The target is the Glycosyl transferase family 28 C-terminal domain-containing protein from Stenotrophomonas, and the binder is a 75-residue minibinder.

Target sequence: MIFMSCGSQLPFPRLVDMMQAWADQHPDTEVIVQAGEHDFISSTMKVHKSLDQQEFVKLIATCEVFISHAGMGNIITALELGTPLLIVPRRATLGEHRNDHQIDTAERFGKYPGVAVATDLPELMAQVDSLRHGSRSASAEASPEKEKLLNAVRSFVST
Starting binder: NEVASKFSKKYKKRIYKAMKKYAPMHLEMFSHQAKLYKADNGDYSDDEEKDQILTAEFFIQFYPDEFAQILKEAQ

Structure prediction before any mutation:
């Protein structure tokens, strides 16, 4: 199963169109989409306007590949869970965002093992294939650090 | 975030130092989030103390239940 998130605030037609083309070529693979404010109908993808937080995290934790815009919340969640992540950054030159901060974000986090960046359909096709056939244990995961941080905070708040 | 406001500036700087020591991925994630927040507010200043505090605040905000529990246990 592949999970894709457009984010909750803005439509993302370019990402939806790329994922639709991928899904049409992979009829045996379930594709689930969090569409947010992007209203569309698909015969090959399971579209949700919104998901509660528990369902959203569960889909990220259990999917083969998580495909997302370069929102920090989605990136952090994928890294906490060690989920293979494909980032498709919004671009200001295409009217997708007010600035190109998502490009900078994608460059910064695309360097981690199990994280890739795509800007067009050929790149998305190649990177989804690479990520879904890679080892999940080779992907970067932030959750082991979390417990060390929380324990350090517990220690100095308690004293 | 209400939970973050309950931690002093001194504790937020200590949380930042703990990220630097134990958690390089969390440091990168939340320092980048702090950079984006500053840019969205027209703040391009290079103020190390402000950056450290803001980074720690984003860490606290991402784990509000965990930090609320820490404060409860410290009472």
């Amino acid at each position: 199963m592949i999970f894709m998130s457009c984010g909750s605030q803005l439509p993302f037609p370019r990402l939806v169109d790329m994922m639709q083309a991928w899904a049409d070529q992979h009829p045996d693979t379930e594709v689930i989409v969090q569409a947010g404010e992007h209203d569309f109908i698909s015969s090959t993808m399971k579209v949700h306007k919104s998901l509660d937080q528990q369902e959203f995290v569960k889909l990220i934790a259990t999917c083969e590949v998580f495909i997302s815009h370069a929102g920090m919340g989605n990136i952090i969640t994928a890294l906490e869970l060690g989920t293979p992540l494909l980032i498709v950054p919004r671009r200001a030159t295409l009217g997708e965002h007010r600035n190109d901060h998502q490009i900078d974000t994608a460059e910064r986090f695309g360097k981690y093992p199990g994280v890739a960046v795509a800007t067009d359909l050929p790149e998305l096709m190649a990177q989804v294939d690479s990520l879904r056939h890679g080892s999940r244990s080779a992907s970067a995961e932030a959750s082991p650090e979390k417990e060390k941080l929380l324990n350090a905070v517990r220690s100095f708040v308690s004293t | 975030n209400e939970v973050a406001s309950k931690f002093s500036k001194k504790y937020k700087k200590r949380i930042y130092k703990a990220m630097k020591k134990y958690a390089p991925m969390h440091l990168e994630m939340f320092s980048h989030q702090a950079k984006l927040y500053k840019a969205d507010n027209g703040d391009y200043s290079d103020d190390e103390e402000k950056d450290q505090i803001l980074t720690a605040e984003f860490f606290i905000q991402f784990y509000p239940d965990e930090f609320a529990q820490i404060l409860k246990e410290a009472q």

Every structure and every outcome below is a computed prediction, and no experiment stands behind any of them.

Q: The first mutant makes three changes to aromatics: I15→W on the binder's helix 2, A23→Y in the loop after it, and M25→W at the start of helix 3. Do bigger rings help?

A: Computed binding goes down sharply, and the starting design stays the current lead. M25 packs among the target's L79, Y112, A140, E141, A142 and E145. W25 keeps L79 and Y112 and reaches I76 and E80, but loses the rest, including its backbone hydrogen bond to E145. W15 loses F156 and Y23 loses E145. The rings are probably too bulky here, though the three changes can't be separated.

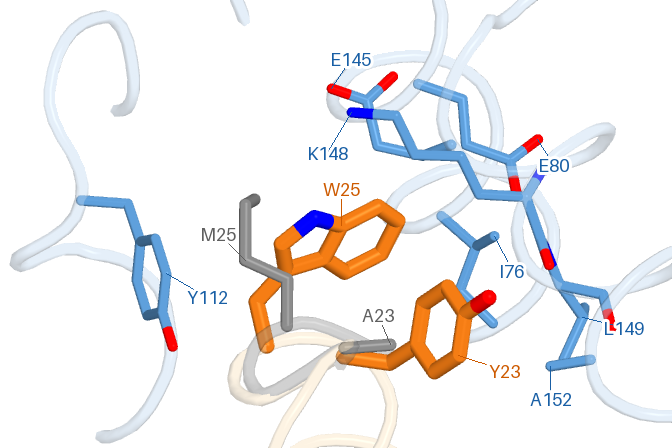
M25→W and A23→Y, old side chains gray and new ones orange, near the target's I76, Y112, E145 and L149 in blue. The close-ups each come from a single predicted structure, whose polar contacts are dashed; the text counts only contacts that most of the models share.

Q: What if E28 on helix 3 gives up its charge, E28→A, while A74 near the end of helix 5 gains one, A74→E?

A: This mutant is predicted to bind more weakly, so neither change is kept. E28 forms salt bridges with the target's R108 and K111, hydrogen-bonds to Y112 and packs on F109. A28 is too short to do more than graze that patch. E74 still packs on V157, as A74 does. The lost negative charge beside two positive residues is the likelier cause, but the pair is not tested apart.

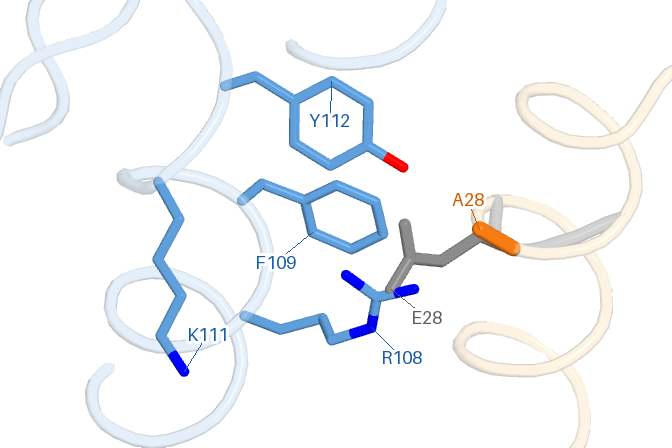
E28→A beside the target's R108, F109, K111 and Y112.

Q: Next come M19→I on helix 2, and M29→N and H32→Y on helix 3. Can the middle of helix 3 take new chemistry?

A: It comes out far behind in the prediction, and the current lead stands. I19 still packs on L149. M29 sits on I76, L79 and F109, whereas N29 touches only M72 and I76. H32 packs on M72, T105, R108 and F109 and hydrogen-bonds to T105 and R108; Y32 only brushes H97. A polar asparagine probably suits this greasy patch poorly, and the loss of H32's contacts may add to the damage.

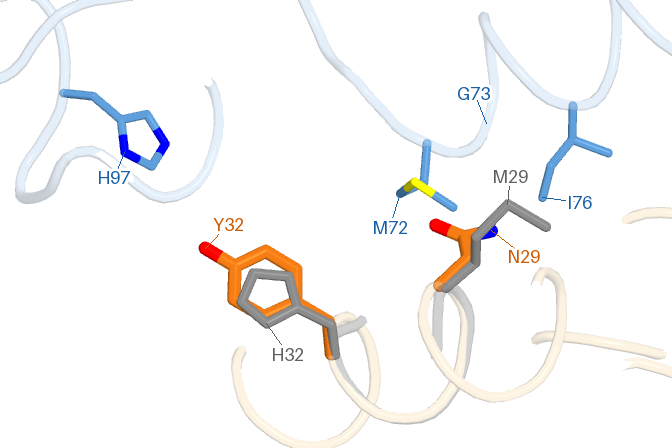
M29→N and H32→Y, with the old binder laid onto the new pose, near the target's M72, G73, I76 and H97.

Q: How does a mutant fare with F7→M in the loop before helix 2, A23→E in the next loop, and I70→V on helix 5?

A: There is a predicted loss, and all three changes are dropped. E23 actually gains: it packs on K146 as well as E145 and L149, and its side chain hydrogen-bonds to K146's backbone. V70 keeps V153 and R154 but loses V157, probably because valine is shorter than isoleucine. M25 also loses E141 and A142. Which change costs most stays open.

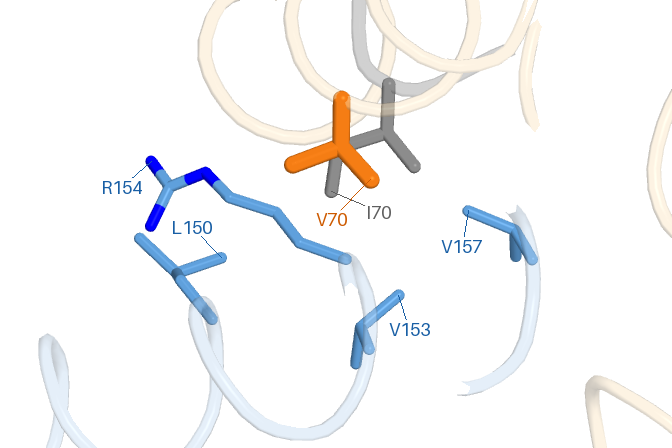
I70→V near the target's L150, V153, R154 and V157.

Q: Three helix 3 positions change together: H26→K, E28→F and L36→Y. Does swapping the character of each one pay?

A: No, computed binding goes down and the current lead is unchanged. H26 hydrogen-bonds to E80 and E145 and packs on A142, E145, K146 and L149; K26 makes a salt bridge with E80 but keeps only the packing on K146. F28 holds F109 and gives up the salt bridges to R108 and K111. Y36 gains a hydrogen bond to D104 but loses M72. Losing E28's charge again looks harmful, though it isn't isolated.

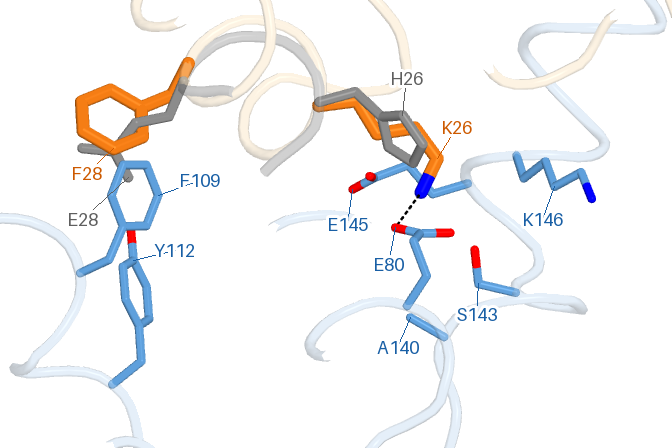
H26→K and E28→F around the target's E80, F109, Y112, E145 and K146.

Q: One change alone now, E66→G on helix 5. How much does that side chain matter?

A: Enough for a predicted loss, and E66 stays. It packs on K146 and L150 and forms a salt bridge with K146. G66 has no side chain and makes no lasting contact with the target. As nothing else is changed, the loss belongs to this position, and the missing charge pairing is a reasonable explanation.

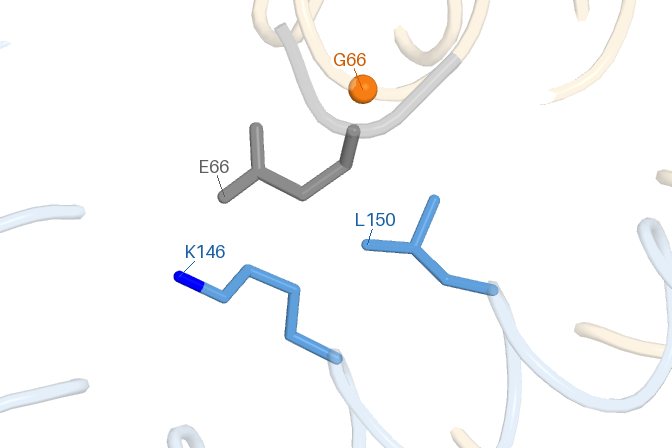
E66→G facing the target's K146 and L150.

Q: On helix 2, what happens when R14→E reverses a charge and A18→L enlarges a small side chain?

A: The mutant comes out ahead in the prediction, and both changes carry forward into a new current lead. E14 packs on F156 just as R14 does. A18 hardly reaches L149 and A152, while L18 packs on A152 and V153. The larger greasy side chain plausibly fills space against those nonpolar residues, but the two changes arrive together, so neither earns the credit alone.

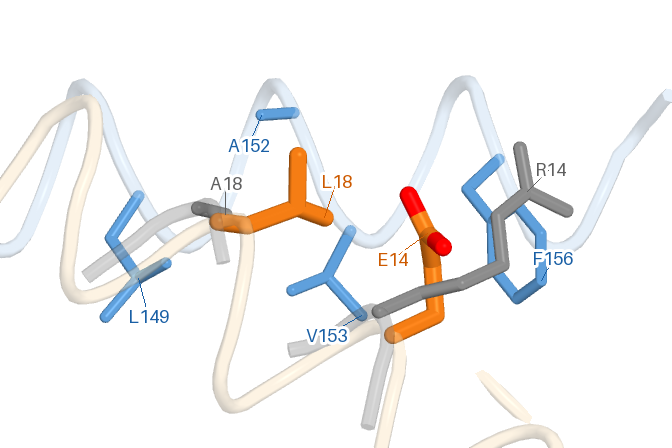
A18→L and R14→E beside the target's L149, A152, V153 and F156.

Q: Can two aromatics become more polar, with Y11→E on helix 2 and F62→Y on helix 4?

A: Computed binding barely moves, and the current lead is kept. E11 holds F156 but lets go of V157. Y62 still packs on I76 and adds a hydrogen bond to T77. A small loss and a small gain may offset each other, though the contacts cannot prove it.

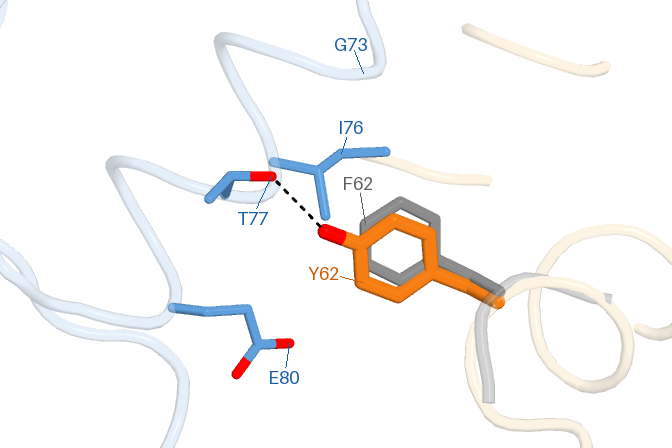
F62→Y near the target's G73, I76, T77 and E80.

Q: Consider F7→V in the first loop, K35→N on helix 3 and I70→Y on helix 5. Is a larger side chain at 70 welcome?

A: This mutant is predicted to bind much more weakly, and the current lead stands. F7 and V7 both lack steady target contact. K35 lies near the like-charged R108, and N35 touches nothing. I70 packs on V153, R154 and V157; Y70 keeps only V157. Tyrosine is probably too large to sit as isoleucine does, though the changes elsewhere are not ruled out.

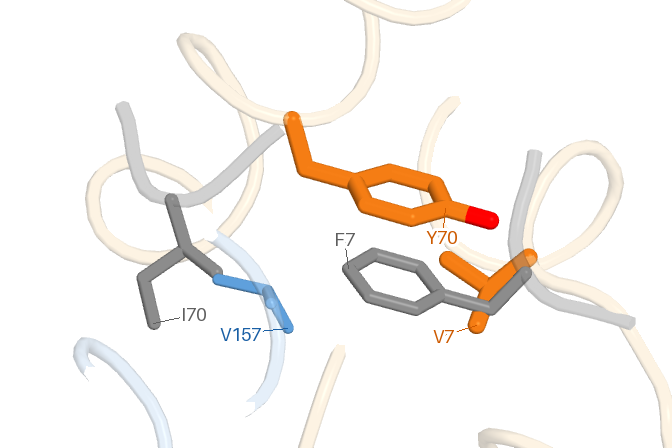
I70→Y and F7→V, with the old binder laid onto the new pose, near the target's V157.

Q: Back to the loop after helix 2, with a single change: A23→V. Does a modest increase in size matter?

A: Hardly at all: predicted binding is about level, and A23 remains. V23 keeps E145 and trades L149 for K146. Around it, L18 gains L149 and F156, while M25 loses E141 and A142. Gains and losses may simply balance.

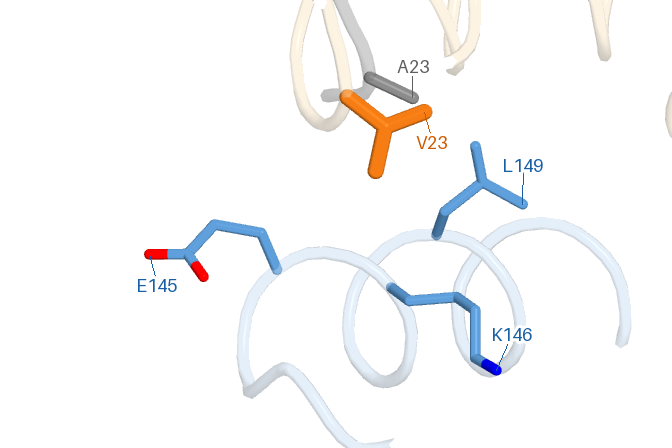
A23→V beside the target's E145, K146 and L149.

Q: What comes of F7→Y in the first loop, Y22→L on helix 2 and L36→F on helix 3?

A: A predicted loss, so the current lead keeps its own residues. Y7 only grazes V157. Y22 packs on A152, while L22 merely skims E145, K148, L149 and A152, perhaps because leucine lacks the tyrosine ring. F36 keeps H101 and adds D104. M25 also loses E141 and E145. No single change can be blamed.

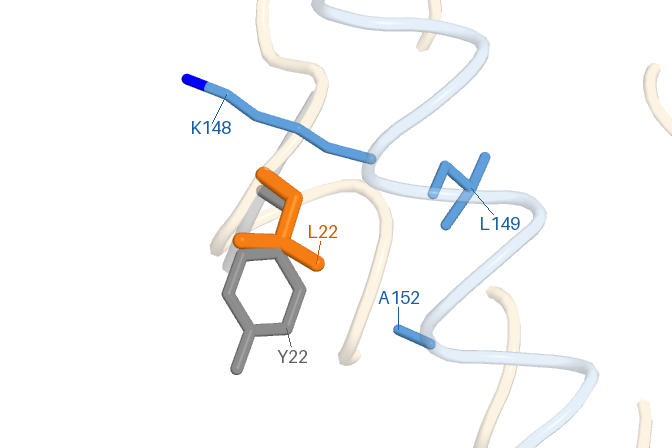
Y22→L near the target's K148, L149 and A152.

Q: On helix 5, F67→M swaps a ring for a flexible chain, with nothing else altered. Which does the target prefer?

A: Methionine, by the prediction: computed binding goes up, and M67 joins the current lead. F67 packs on L150; M67 packs on V153 instead. Elsewhere E73 gains a salt bridge with R154. The gain belongs to this one change, and methionine's flexibility may help it settle, though a swap of one greasy neighbor for another explains little by itself.

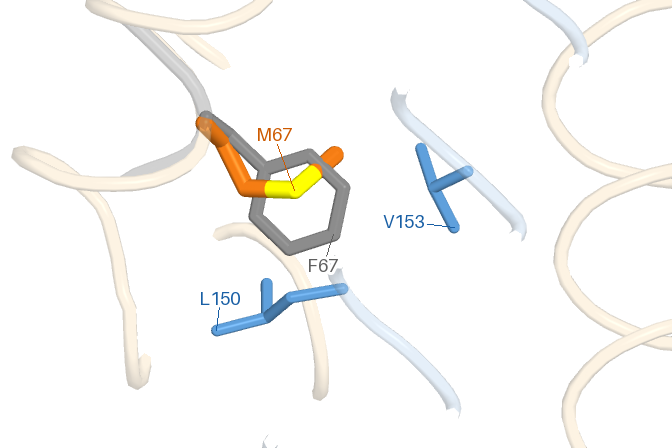
F67→M against the target's L150 and V153.

Q: Would Q33→M, a greasier side chain on helix 3, improve matters?

A: Not noticeably. The mutant is predicted to bind about as well as the current lead, which keeps Q33. Both residues pack on M72. Small packing gains appear at P24, M29 and F59, yet the overall prediction does not respond. The shared contact with M72 may be why the swap is neutral.

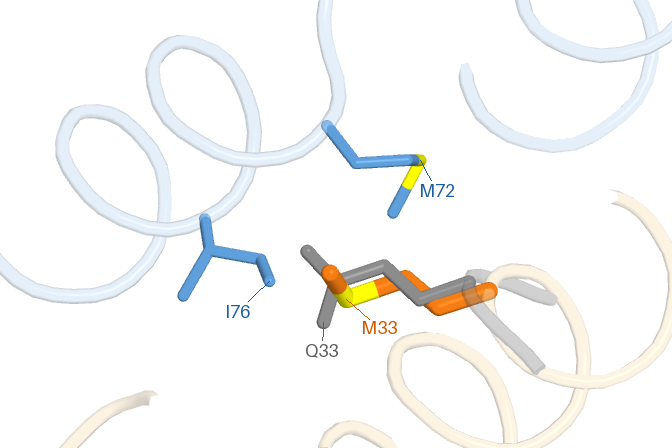
Q33→M near the target's M72 and I76.

Q: Now E14→R on helix 2 joins P24→A and M25→Q at the start of helix 3. What does this mutant do?

A: It falls far behind in the prediction, and the current lead is untouched. The model finds no placement it trusts, so there are no new contacts to read. In the lead, M25 packs on L79, Y112, A140, E141, A142 and E145. Polar Q25 may fit that largely greasy site poorly, but that is only a guess with three changes together.

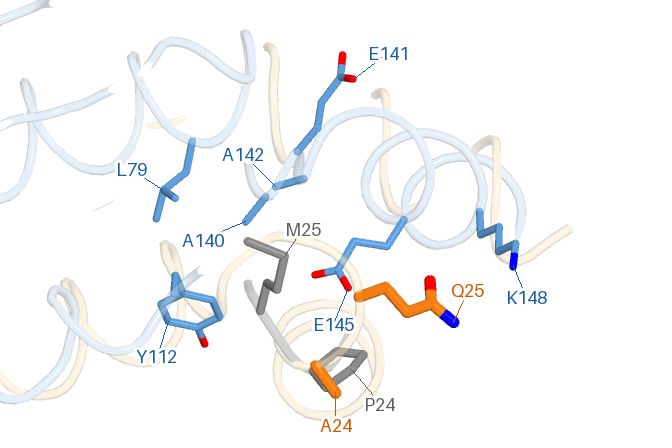
M25→Q and P24→A, laid onto the earlier design's pose, near the target's L79, Y112, A142 and E145.

Q: Three polar residues turn nonpolar: E14→M on helix 2, Y63→F in the loop before helix 5, and E73→I on helix 5. Does the binder need their polarity?

A: The prediction shows no real difference, and the changes are not adopted. M14 still packs on F156. F63 loses Y63's hydrogen bond to E80 but packs on both E80 and K146. I73 exchanges a salt bridge with R154 for packing on V157. New nonpolar contact may make up for the lost polar ones.

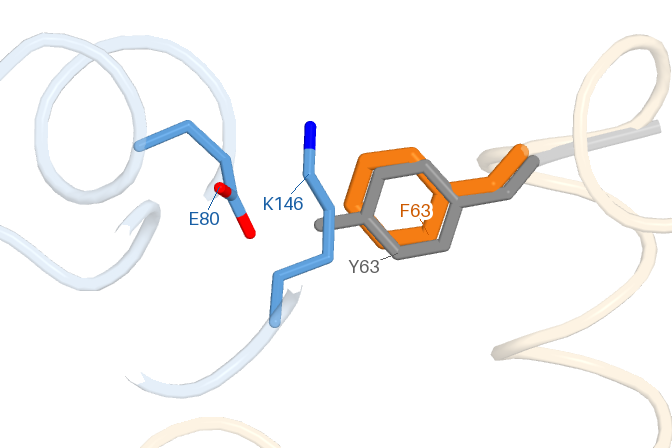
Y63→F beside the target's E80 and K146.

Q: How does the interface respond to L18→Y on helix 2 with M29→A and L36→F on helix 3?

A: Badly: computed binding drops a long way, and the current lead holds. Y18 keeps A152 but swaps V153 for F156. A29 loses L79, though it touches M72, I76 and F109. F36 keeps H101 and gains D104. M25 loses E141 and E145, with its backbone hydrogen bond. Alanine probably fills the space under M29 too thinly, but the blame is shared among three changes.

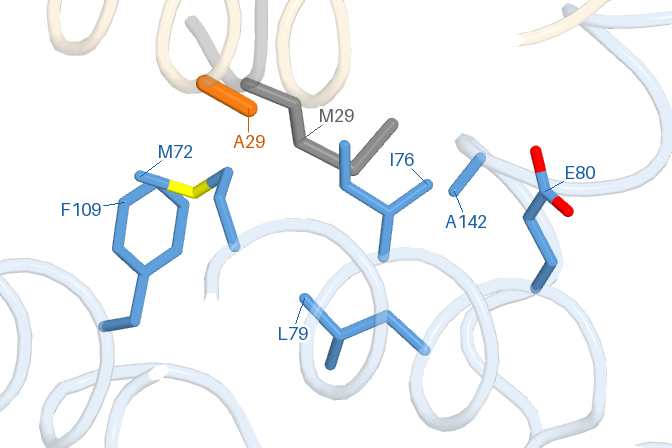
M29→A near the target's M72, I76, L79 and F109.

Q: Does it matter if Y11→Q removes a ring from helix 2 while D65→K flips a charge on helix 5?

A: Very little; the mutant ties with the current lead in the prediction, and the lead is retained. Q11 keeps F156 and loses V157. Neither D65 nor K65 has steady contact with the target, which fits the flat result. The edge of helix 2 seems to tolerate the loss of the ring.

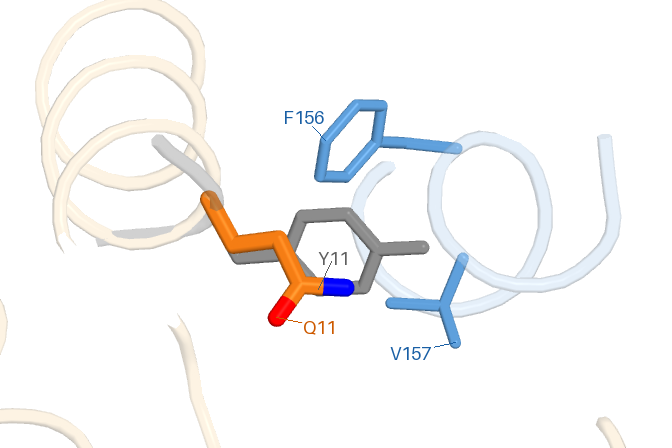
Y11→Q near the target's F156 and V157.

Q: L18→I on helix 2 keeps the same atoms in a different shape, and P24→Y at the start of helix 3 adds a ring. Is this a mild mutant?

A: Far from it: there is a large predicted loss, and both changes are rejected. L18 packs on A152 and V153, but I18 meets no target residue steadily, nor does Y24. E28 also loses its packing on R108, F109 and Y112, so the disturbance reaches well beyond the changed residues. Tyrosine's bulk at 24 may be to blame, but the contacts can't separate the two.

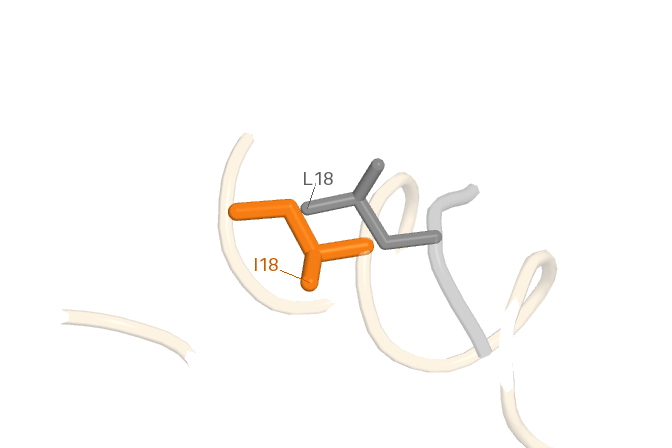
L18→I, with the old binder laid onto the new pose and no target residue close enough to be drawn.

Q: Finally, Y11→M on helix 2 is combined with F59→A and F62→W on helix 4. Does trading one ring away and enlarging another work?

A: Yes, a predicted gain, and all three changes enter the lead. M11 keeps F156 and A59 gives up L149. W62 packs on G73 as well as I76 and hydrogen-bonds to E80. P24, H26 and Y63 also gain packing. The larger, hydrogen-bonding ring at 62 is a plausible source of the improvement, but it is not tested alone.

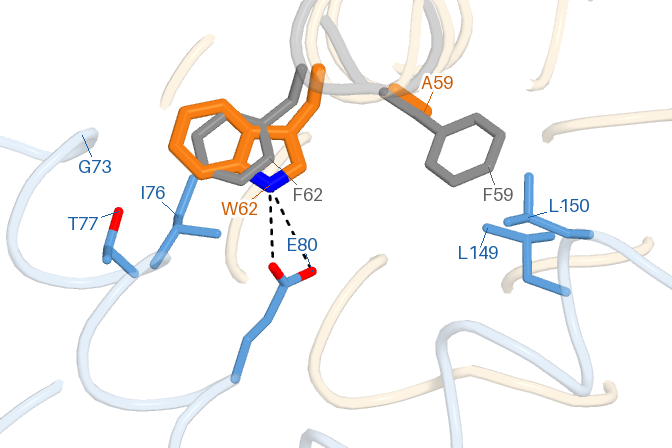
F62→W and F59→A near the target's G73, I76, E80 and L149.

That mutant is the overall best, and its predicted gain over the starting design is large. It carries Y11→M, R14→E, A18→L, F59→A, F62→W and F67→M.

Final binder: NEVASKFSKKMKKEIYKLMKKYAPMHLEMFSHQAKLYKADNGDYSDDEEKDQILTAEFAIQWYPDEMAQILKEAQ

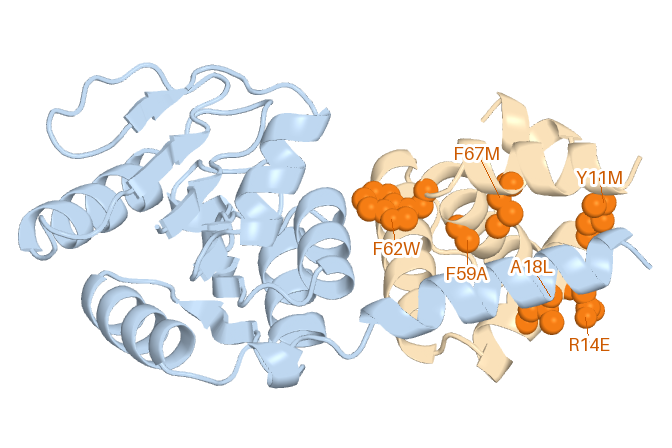
The final complex, target pale blue and binder pale orange, with the side chains that differ from the start as orange spheres.

So what does this target want from a binder? The predictions favor a helix 3 that keeps M25 and M29, flexible and greasy, against L79, I76, F109 and the A142 region. Every mutant that replaces either one falls far behind, though always with other changes present. They also favor an acid at 28 facing R108, and H26 and H32 where they can both pack and hydrogen-bond. L36 is best left alone: its aromatic replacements appear only in losing mutants, never by themselves.

On helix 5, the clearest lessons come from single changes: keep the acid at 66 opposite K146, and prefer methionine to phenylalanine at 67. I70 suits V153, R154 and V157, and both a smaller and a larger replacement sit in weaker mutants. On helix 2, leucine at 18 looks favorable beside A152 and V153, while W62 on helix 4 is promising near I76 and E80; neither is proven alone.

Some positions are forgiving. Residue 11 accepts several side chains that rest on F156, Q33→M and A23→V change little, and E14→M is tolerated in company. Avoid large rings at 15, 23 and 25 together, polar replacements for the buried methionines, and the loss of charge at 28 or 66.